# Side-chain swaps in a nanobody against a putative bacterial pterin-4-alpha-carbinolamine dehydratase

Target: MAYDRTLLSPDALQTFLTQHPAWKHEGGMIRRTYEAPSFLEGIAFVERVAKAAEAADHHPDIDIRWRKVTLALVTHDAGGLTPRDTALAAEADRLFSEGAAVR

Starting nanobody, numbered sequentially along the chain: QVQLVESGGGLVQPGGSLRLSCAASGSISSMYTTGWYRQAPGEQRESVASMDRNGDTEYADSVKGRFTISRDNAKNTVALQMNSLKPEDTAVYYCHAVQIERSYFYHYWGQGTQVTVSS

Folding the sequences together gives this model.
Amino acid sequence: MAYDRTLLSPDALQTFLTQHPAWKHEGGMIRRTYEAPSFLEGIAFVERVAKAAEAADHHPDIDIRWRKVTLALVTHDAGGLTPRDTALAAEADRLFSEGAAVR
Amino acid sequence: QVQLVESGGGLVQPGGSLRLSCAASGSISSMYTTGWYRQAPGEQRESVASMDRNGDTEYADSVKGRFTISRDNAKNTVALQMNSLKPEDTAVYYCHAVQIERSYFYHYWGQGTQVTVSS
Repeated sequence: MAYDRTLLSPDALQTFLTQHPAWKHEGGMIRRTYEAPSFLEGIAFVERVAKAAEAADHHPDIDIRWRKVTLALVTHDAGGLTPRDTALAAEADRLFSEGAAVR
Repeated sequence: QVQLVESGGGLVQPGGSLRLSCAASGSISSMYTTGWYRQAPGEQRESVASMDRNGDTEYADSVKGRFTISRDNAKNTVALQMNSLKPEDTAVYYCHAVQIERSYFYHYWGQGTQVTVSS
């Protein structure tokens, strides 16, 4: 499936960061570190993110350090951030809150 | 646009069973996930059960072994079989589906069906 290579406008990026304040714009990427209640719950979160990424055909960098999971997103072949990055970032936030809602 | 309509809620005694059904107006086979959430008064909405396109399921710890999600793509429905019901299961139950289109995640919700577990 072809995908949109249009870069996010500065306004669209700022809107995303305001709505999702745990995400940071760093080094041309957007990045967030999640802290799970346990290592295994962090792995379960990564699996849910992986399924969303496969379904969207767009994949984050994933760094796992014990209970801390860092997701980083950029659209390399577009040369910057696109709606694919912010859409997956927003879905990852939803997936994390569902896995940790009662903790 | 996808519309989701739940049915099967009601009043049941502790230890009883209910089967919720969710009918979708759009193709459920195009959904990357389908599932059920619930919300009790004063509580946040929580995921109860979900199923991805491959049929892989996930359950909240509080319902594992008692609830079973199933999908019938031919009838375009998702069901939740709820056994061994407890008063703590009392909530409004919502059908949920997620569609991916042009890299966007579209979340669809039903109107909810009340489940009350009381003697």

All structures and outcomes here were computed by a prediction model, with nothing measured in the lab.

## 1. H96→Y

With H96→Y, at the base of the nanobody's CDR3, the predicted binding outlook worsened. H96 had only grazed target R94, and the variant could not be placed reliably on the target. Such a small contact does not explain the decline, so the starting design remained the running best.

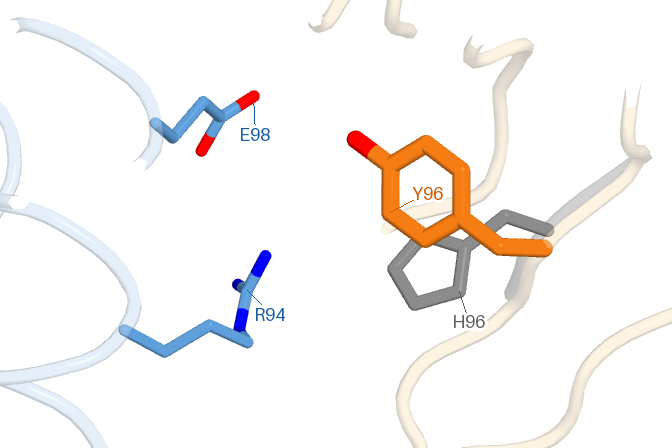
H96→Y near target R94 and E98, with the old side chain gray, the new one orange and target residues blue. These views use one predicted model apiece and draw its polar contacts as dashes; only those that persist from model to model count as bonds in the text.

## 2. D56→Y and F105→V

Together, D56→Y in CDR2 and F105→V in CDR3 were predicted to be very harmful to binding. D56 had formed a salt bridge with target K51, while F105 had lain against target A52, A56, A87, L88 and E91. Tyrosine lacks the charge and valine the reach, so either swap could explain why no dependable pose emerged.

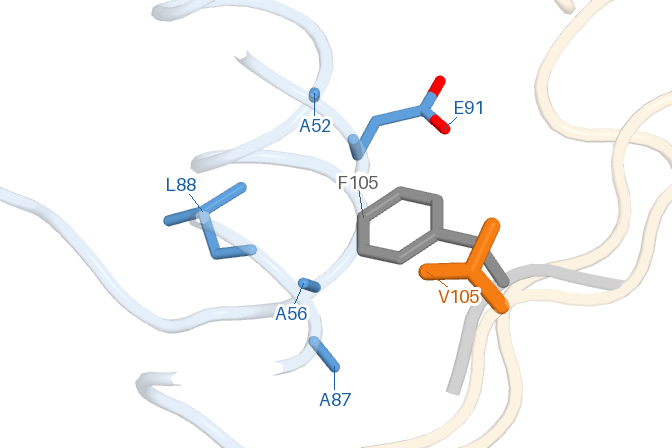
F105→V laid onto the earlier design's pose, with target A52, A56, A87, L88 and E91.

## 3. Y104→W

For the CDR3 swap Y104→W, modelled engagement of the target waned. Y104 had rested on target P83, whereas the variant's placement was uncertain. The larger indole ring may have been hard to accommodate there.

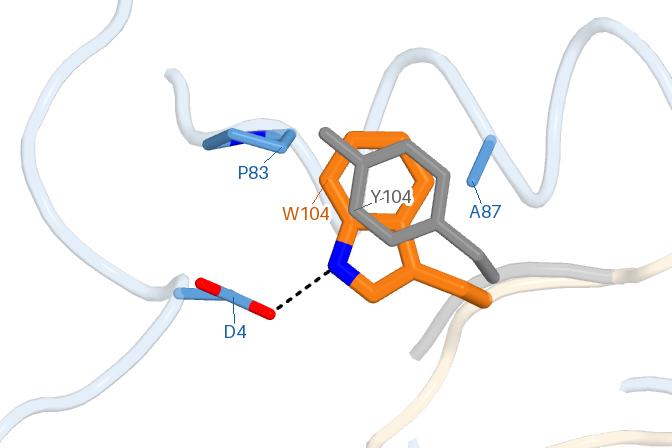
Y104→W beside target D4, P83 and A87.

## 4. D52→N, R53→Y and F105→Y

Given D52→N and R53→Y in CDR2, plus F105→Y, the model expected greatly diminished binding and found no convincing pose. The swaps removed the charge pairing D52 with target K51, replaced an arginine lying on target A55, and brought a hydroxyl to the largely nonpolar patch under F105. Their effects could not be separated.

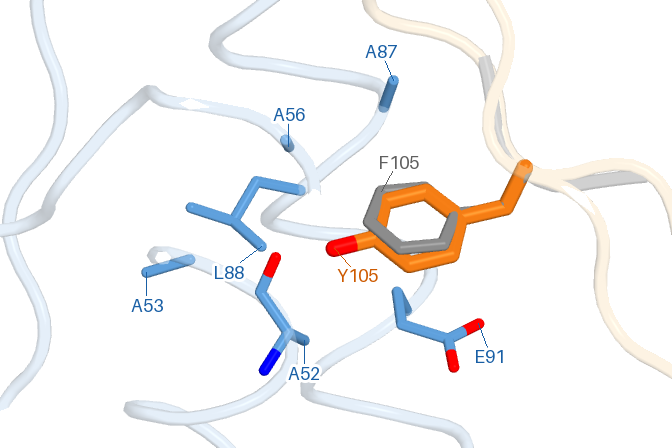
F105→Y laid onto the earlier design's pose, with target A52, A53, A56, A87, L88 and E91.

## 5. R53→L, I100→V and S103→G

Combining R53→L in CDR2 with I100→V and S103→G in CDR3 made the predicted outlook far better. L53 gave up the contact with target A55, while V100 kept isoleucine's packing on target A55 and A56. S103 had hydrogen-bonded to and packed against target R84, but G103 merely brushed target A56 and A87.

Elsewhere, the binder's Y32 gained packing on target E91, and its D52 on target K51. Smaller side chains may have let the loops settle better, though this variant singled out no swap. It became the running best, carrying all three forward.

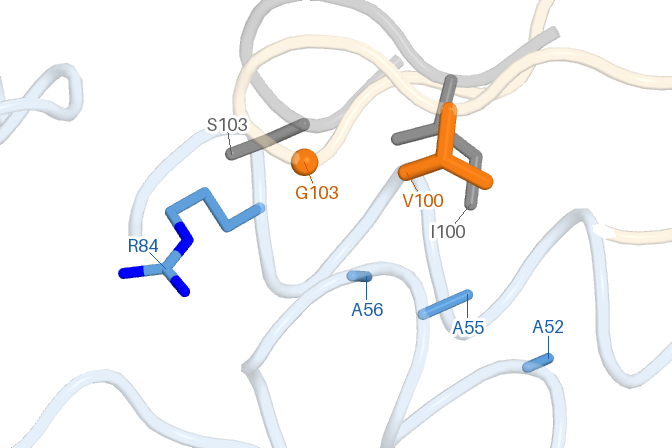
I100→V and S103→G with target A52, A55, A56 and R84.

## 6. T57→I and F105→L

The pairing of T57→I in CDR2 with F105→L was computed to harm binding severely, and no reliable pose was found. T57 had made no lasting target contact. Suspicion therefore fell on position 105, where leucine kept the hydrophobic character but lacked the broad, flat ring.

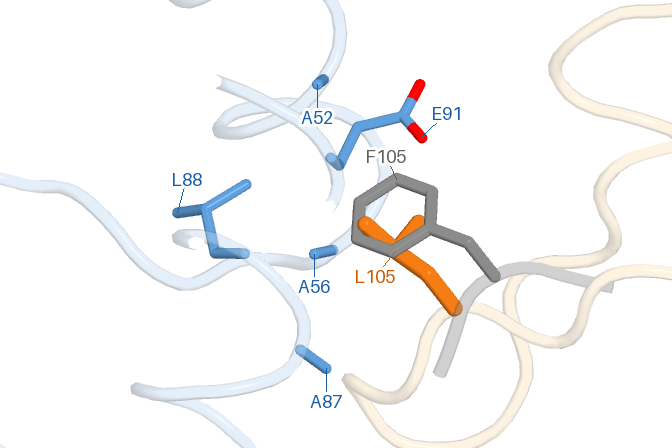
F105→L with target A52, A56, A87, L88 and E91.

## 7. V100→A and G103→K

With V100→A and G103→K, predicted engagement fell sharply and the pose became uncertain. Alanine offers less surface than valine to cover target A55 and A56. Lysine placed a long, charged chain where glycine had skimmed target A56 and A87. Lost packing and crowding were both plausible causes.

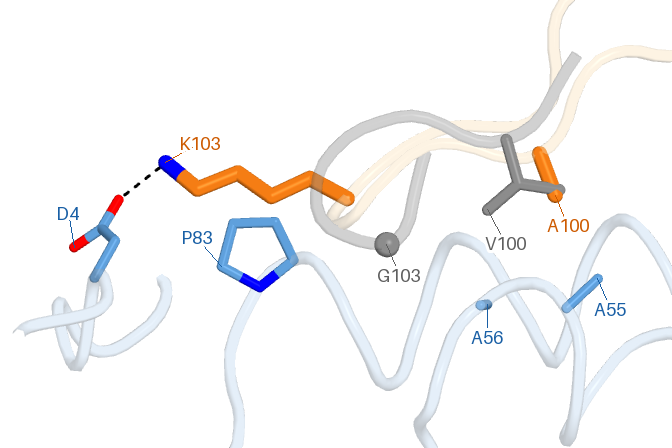
G103→K and V100→A with target D4, A55, A56 and P83.

## 8. Y32→I, R102→G and F105→V

Given Y32→I in CDR1, together with R102→G and F105→V in CDR3, the model expected much weaker binding. Y32 had packed against target K51, A52, A55 and E91 and hydrogen-bonded to E91, whereas R102 had only grazed the target's N-terminus and R84. Removing two well-packed rings probably mattered most, but the variant gave no trustworthy pose to inspect.

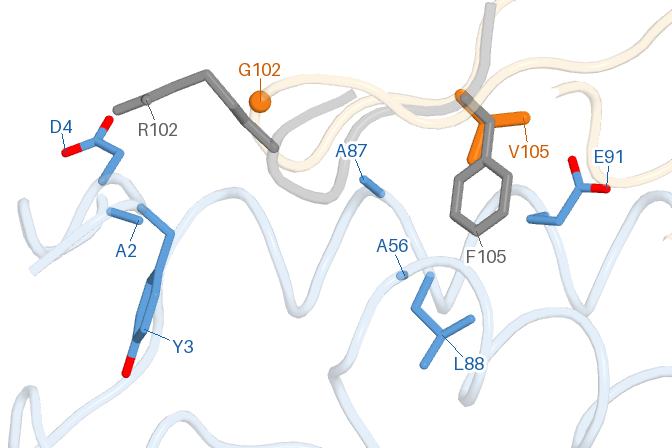
F105→V and R102→G laid onto the earlier design's pose, with target A2, Y3, D4, A56, A87, L88 and E91.

## 9. Y32→G

The predicted outlook for Y32→G alone was strongly negative. Glycine retained none of tyrosine's packing, nor its hydrogen bond to target E91. A hydrogen bond gained between the binder's H107 and target R94 did not compensate. This single swap pointed to Y32 as an anchor of the interface.

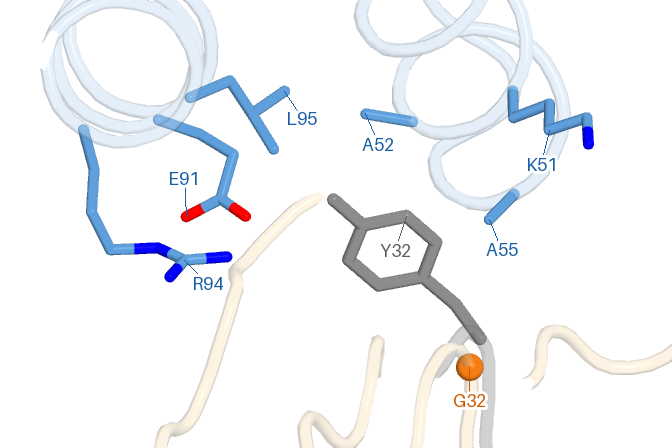
Y32→G with target K51, A52, A55, E91, R94 and L95.

## 10. G103→S

Restoring the original serine, G103→S, was predicted to harm binding. Yet where glycine had hardly touched the target, serine packed on target R84 and hydrogen-bonded to both R84 and the backbone of target A56.

The added contacts do not explain the result, and the loop may instead benefit from glycine's small size or backbone freedom. The reversal suggested that G103 had contributed to the gain in variant 5.

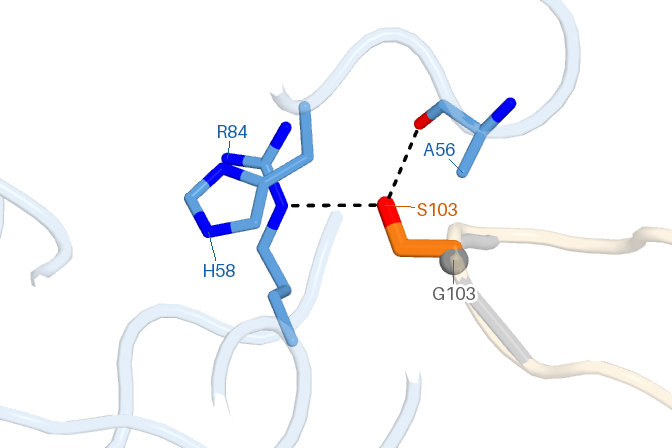
G103→S with target A56, H58 and R84.

## 11. D56→G, T57→I and H107→L

Under D56→G, T57→I and the CDR3 swap H107→L, modelled engagement weakened. G56 lost the salt bridge to target K51. L107 still lay against target R94 but could not make histidine's hydrogen bond to target E91, and position 57 stayed out of steady contact. Either lost polar interaction could have been responsible.

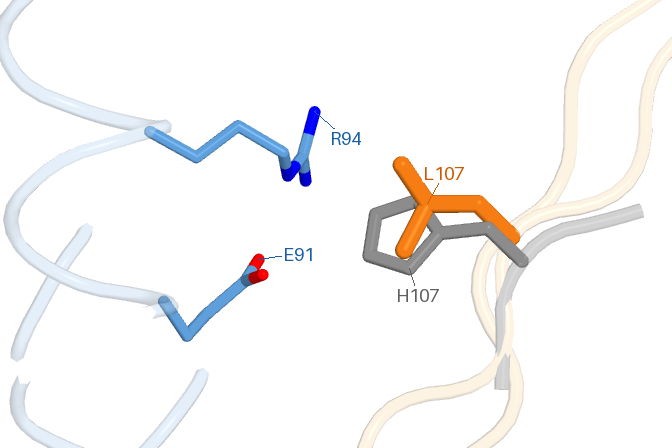
H107→L with target E91 and R94.

## 12. D56→E and E58→R

Given the CDR2 swaps D56→E and E58→R, the model expected diminished binding. E56 kept the bridge to target K51 but came close to the negative charge of target E47. R58 still packed on target R48, but like charges now met where a salt bridge had been.

The binder's Y32 and D52 also lost packing on target K51, as did its framework Y37 on target E98. Repulsion at either swapped position may have loosened the fit.

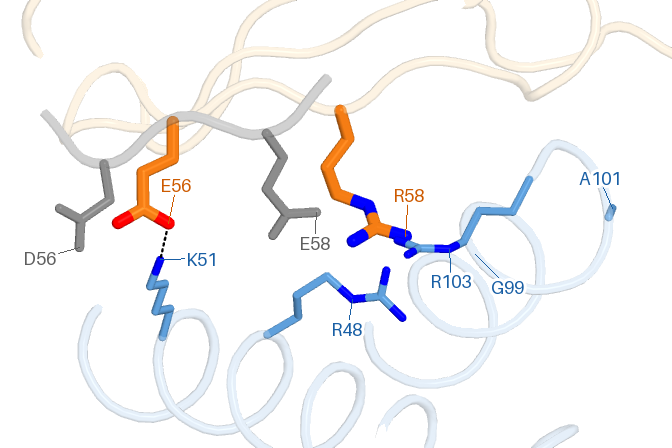
E58→R and D56→E with target R48, K51, G99, A101 and R103.

## 13. Y32→Q and Y59→F

For Y32→Q with Y59→F in CDR2, the computed outlook was far worse. Glutamine kept only the packing on target A55, and the binder's D52 lost packing on target K51. F59 gave up just a faint touch on target V102. Position 32 was the likelier cause, since a flexible amide reproduced little of what tyrosine had done.

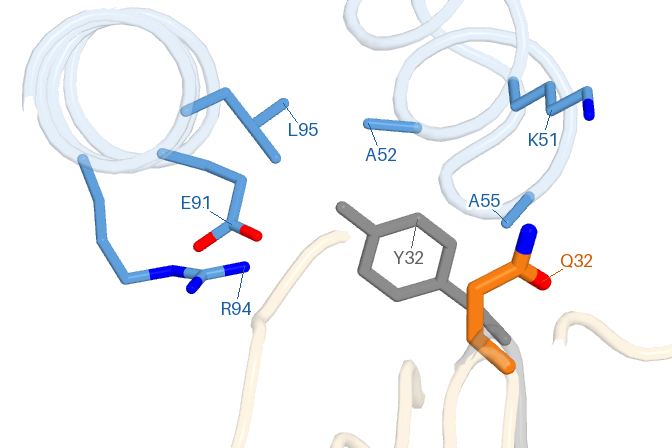
Y32→Q with target K51, A52, A55, E91, R94 and L95.

## 14. Y32→R and E58→A

Introducing Y32→R with E58→A was predicted to be detrimental to binding. R32 packed only on target A55, and A58 left target R48 for A101 and R103 near the target's C-terminus. The binder's D56 lost its bridge to target K51, and D52 its packing there.

In exchange, the binder's S50 hydrogen-bonded to the backbone of target A101 and R103, and D52 formed a salt bridge with R103. These contacts may have cushioned the loss, but the running best stood.

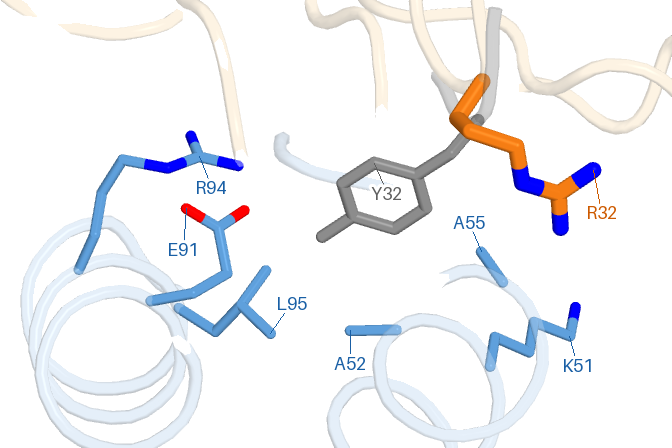
Y32→R with target K51, A52, A55, E91, R94 and L95.

## 15. N54→G and Y104→L

With N54→G in CDR2 and Y104→L, predicted engagement strengthened. Position 54 made no steady target contact before or after. Leucine packed on target P83 as tyrosine had, while the binder's Y32 lost its packing on target K51.

The contacts offered no clear reason for the gain. A smaller side chain at 104 would fit the earlier tryptophan result, but glycine might equally have eased the CDR2 turn. Both swaps entered the running best.

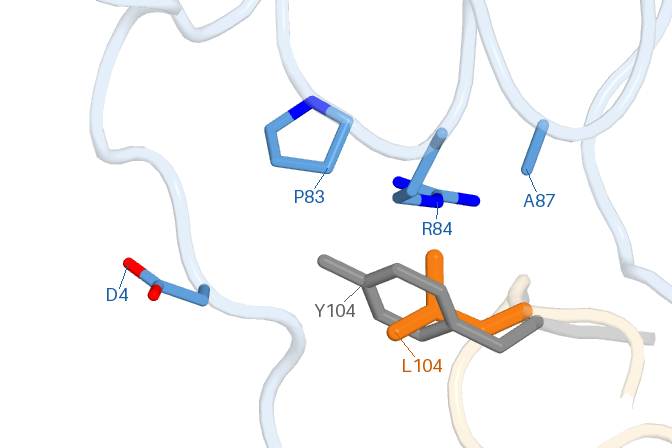
Y104→L with target D4, P83, R84 and A87.

## 16. V98→I

Given V98→I in CDR3, the model expected improved binding. Valine had grazed target R94, and isoleucine lightly touched target E91 as well, while the binder's H107 stopped packing on R94. The extra methylene may have filled a little space, though such faint contacts explain little. I98 was carried into the running best.

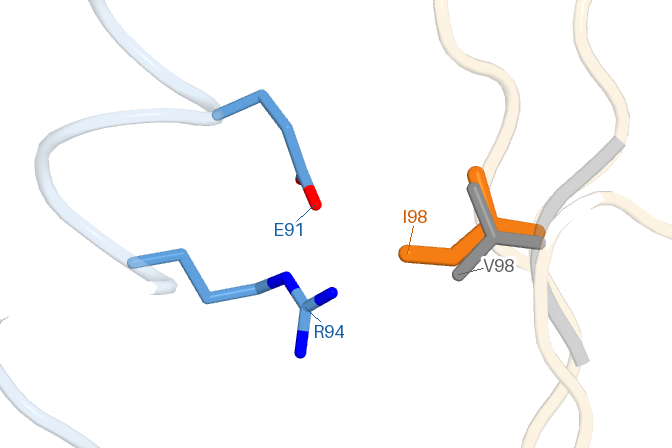
V98→I beside target E91 and R94.

## 17. F105→L

For F105→L on its own, the predicted outlook was negative. Leucine kept the packing on target E91 but lost target A52, A56, A87 and L88, and new packing of the binder's L104 on target R84 did not make up for it. Hydrophobicity alone seemed insufficient, as this patch appeared to need phenylalanine's shape.

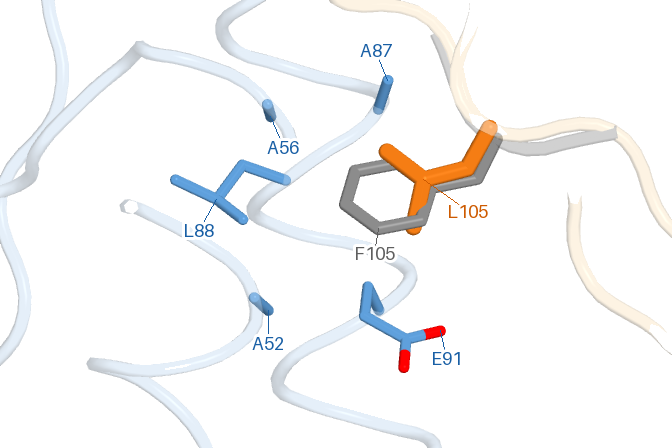
F105→L with target A52, A56, A87, L88 and E91.

## 18. G103→F and F105→K

Together, G103→F and F105→K were computed to be very damaging to binding, leaving no dependable pose. A bulky ring replaced a glycine that had skimmed target Y3, A56, R84 and A87, and a charged chain replaced the ring on the mostly nonpolar patch. Either could have upset the fit.

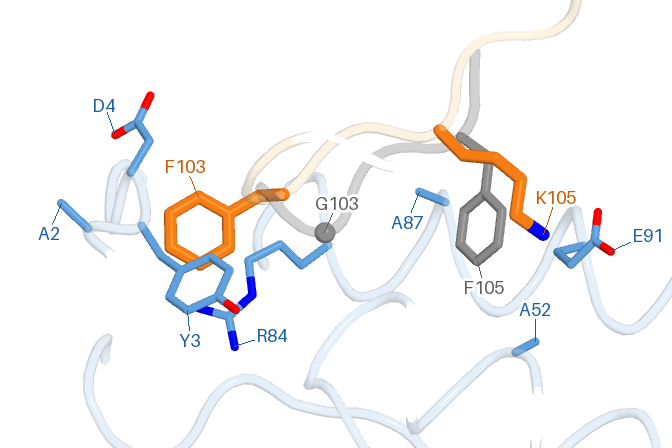
F105→K and G103→F laid onto the earlier design's pose, with target A2, Y3, D4, A52, R84, A87 and E91.

## The resulting design

Variant 16 was the overall best, carrying R53→L, N54→G, V98→I, I100→V, S103→G and Y104→L. Its interface was modelled with confidence, and its predicted binding was far better than that of the starting design.

Final sequence: QVQLVESGGGLVQPGGSLRLSCAASGSISSMYTTGWYRQAPGEQRESVASMDLGGDTEYADSVKGRFTISRDNAKNTVALQMNSLKPEDTAVYYCHAIQVERGLFYHYWGQGTQVTVSS

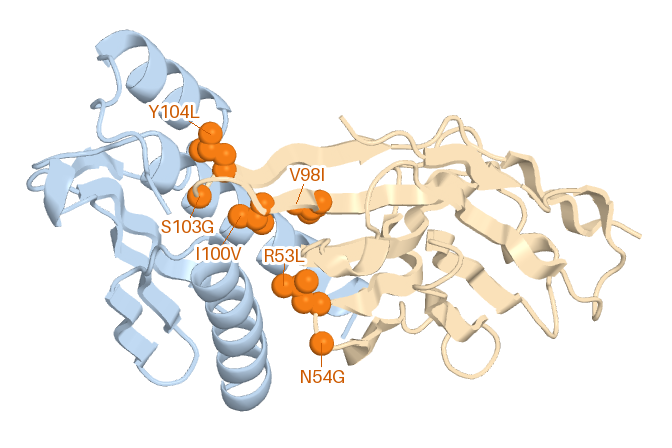
The whole final complex, with the target pale blue, the binder pale orange and side chains that differ from the start as orange spheres.

## What this target wants from a binder

The predictions favored two aromatic anchors against the target's helices. The binder's F105 covered target A52, A56, A87, L88 and E91, while Y32 packed on target A52, A55 and E91 and hydrogen-bonded to E91. Every variant replacing either fared worse, including a single swap at each.

Around them, the predictions favored moderate aliphatic side chains: V100 on target A55 and A56, L104 on target P83, and I98 near target E91 and R94. Of these, only I98 was tested alone. Position 103 did best as glycine, even against a serine that made more contacts.

The target's basic residues were best met by acids, with the binder's D52 and D56 paired to target K51 and E58 to target R48, although these were only changed alongside other swaps. In the framework, D61 bridged to target R103, and Y37 hydrogen-bonded to target R94 and E98, but neither position was varied.

The predictions argued against replacing either anchor, adding bulk at binder positions 103 or 104, putting tyrosine at 96, and removing those acids or setting like charges beside target R48 or E47.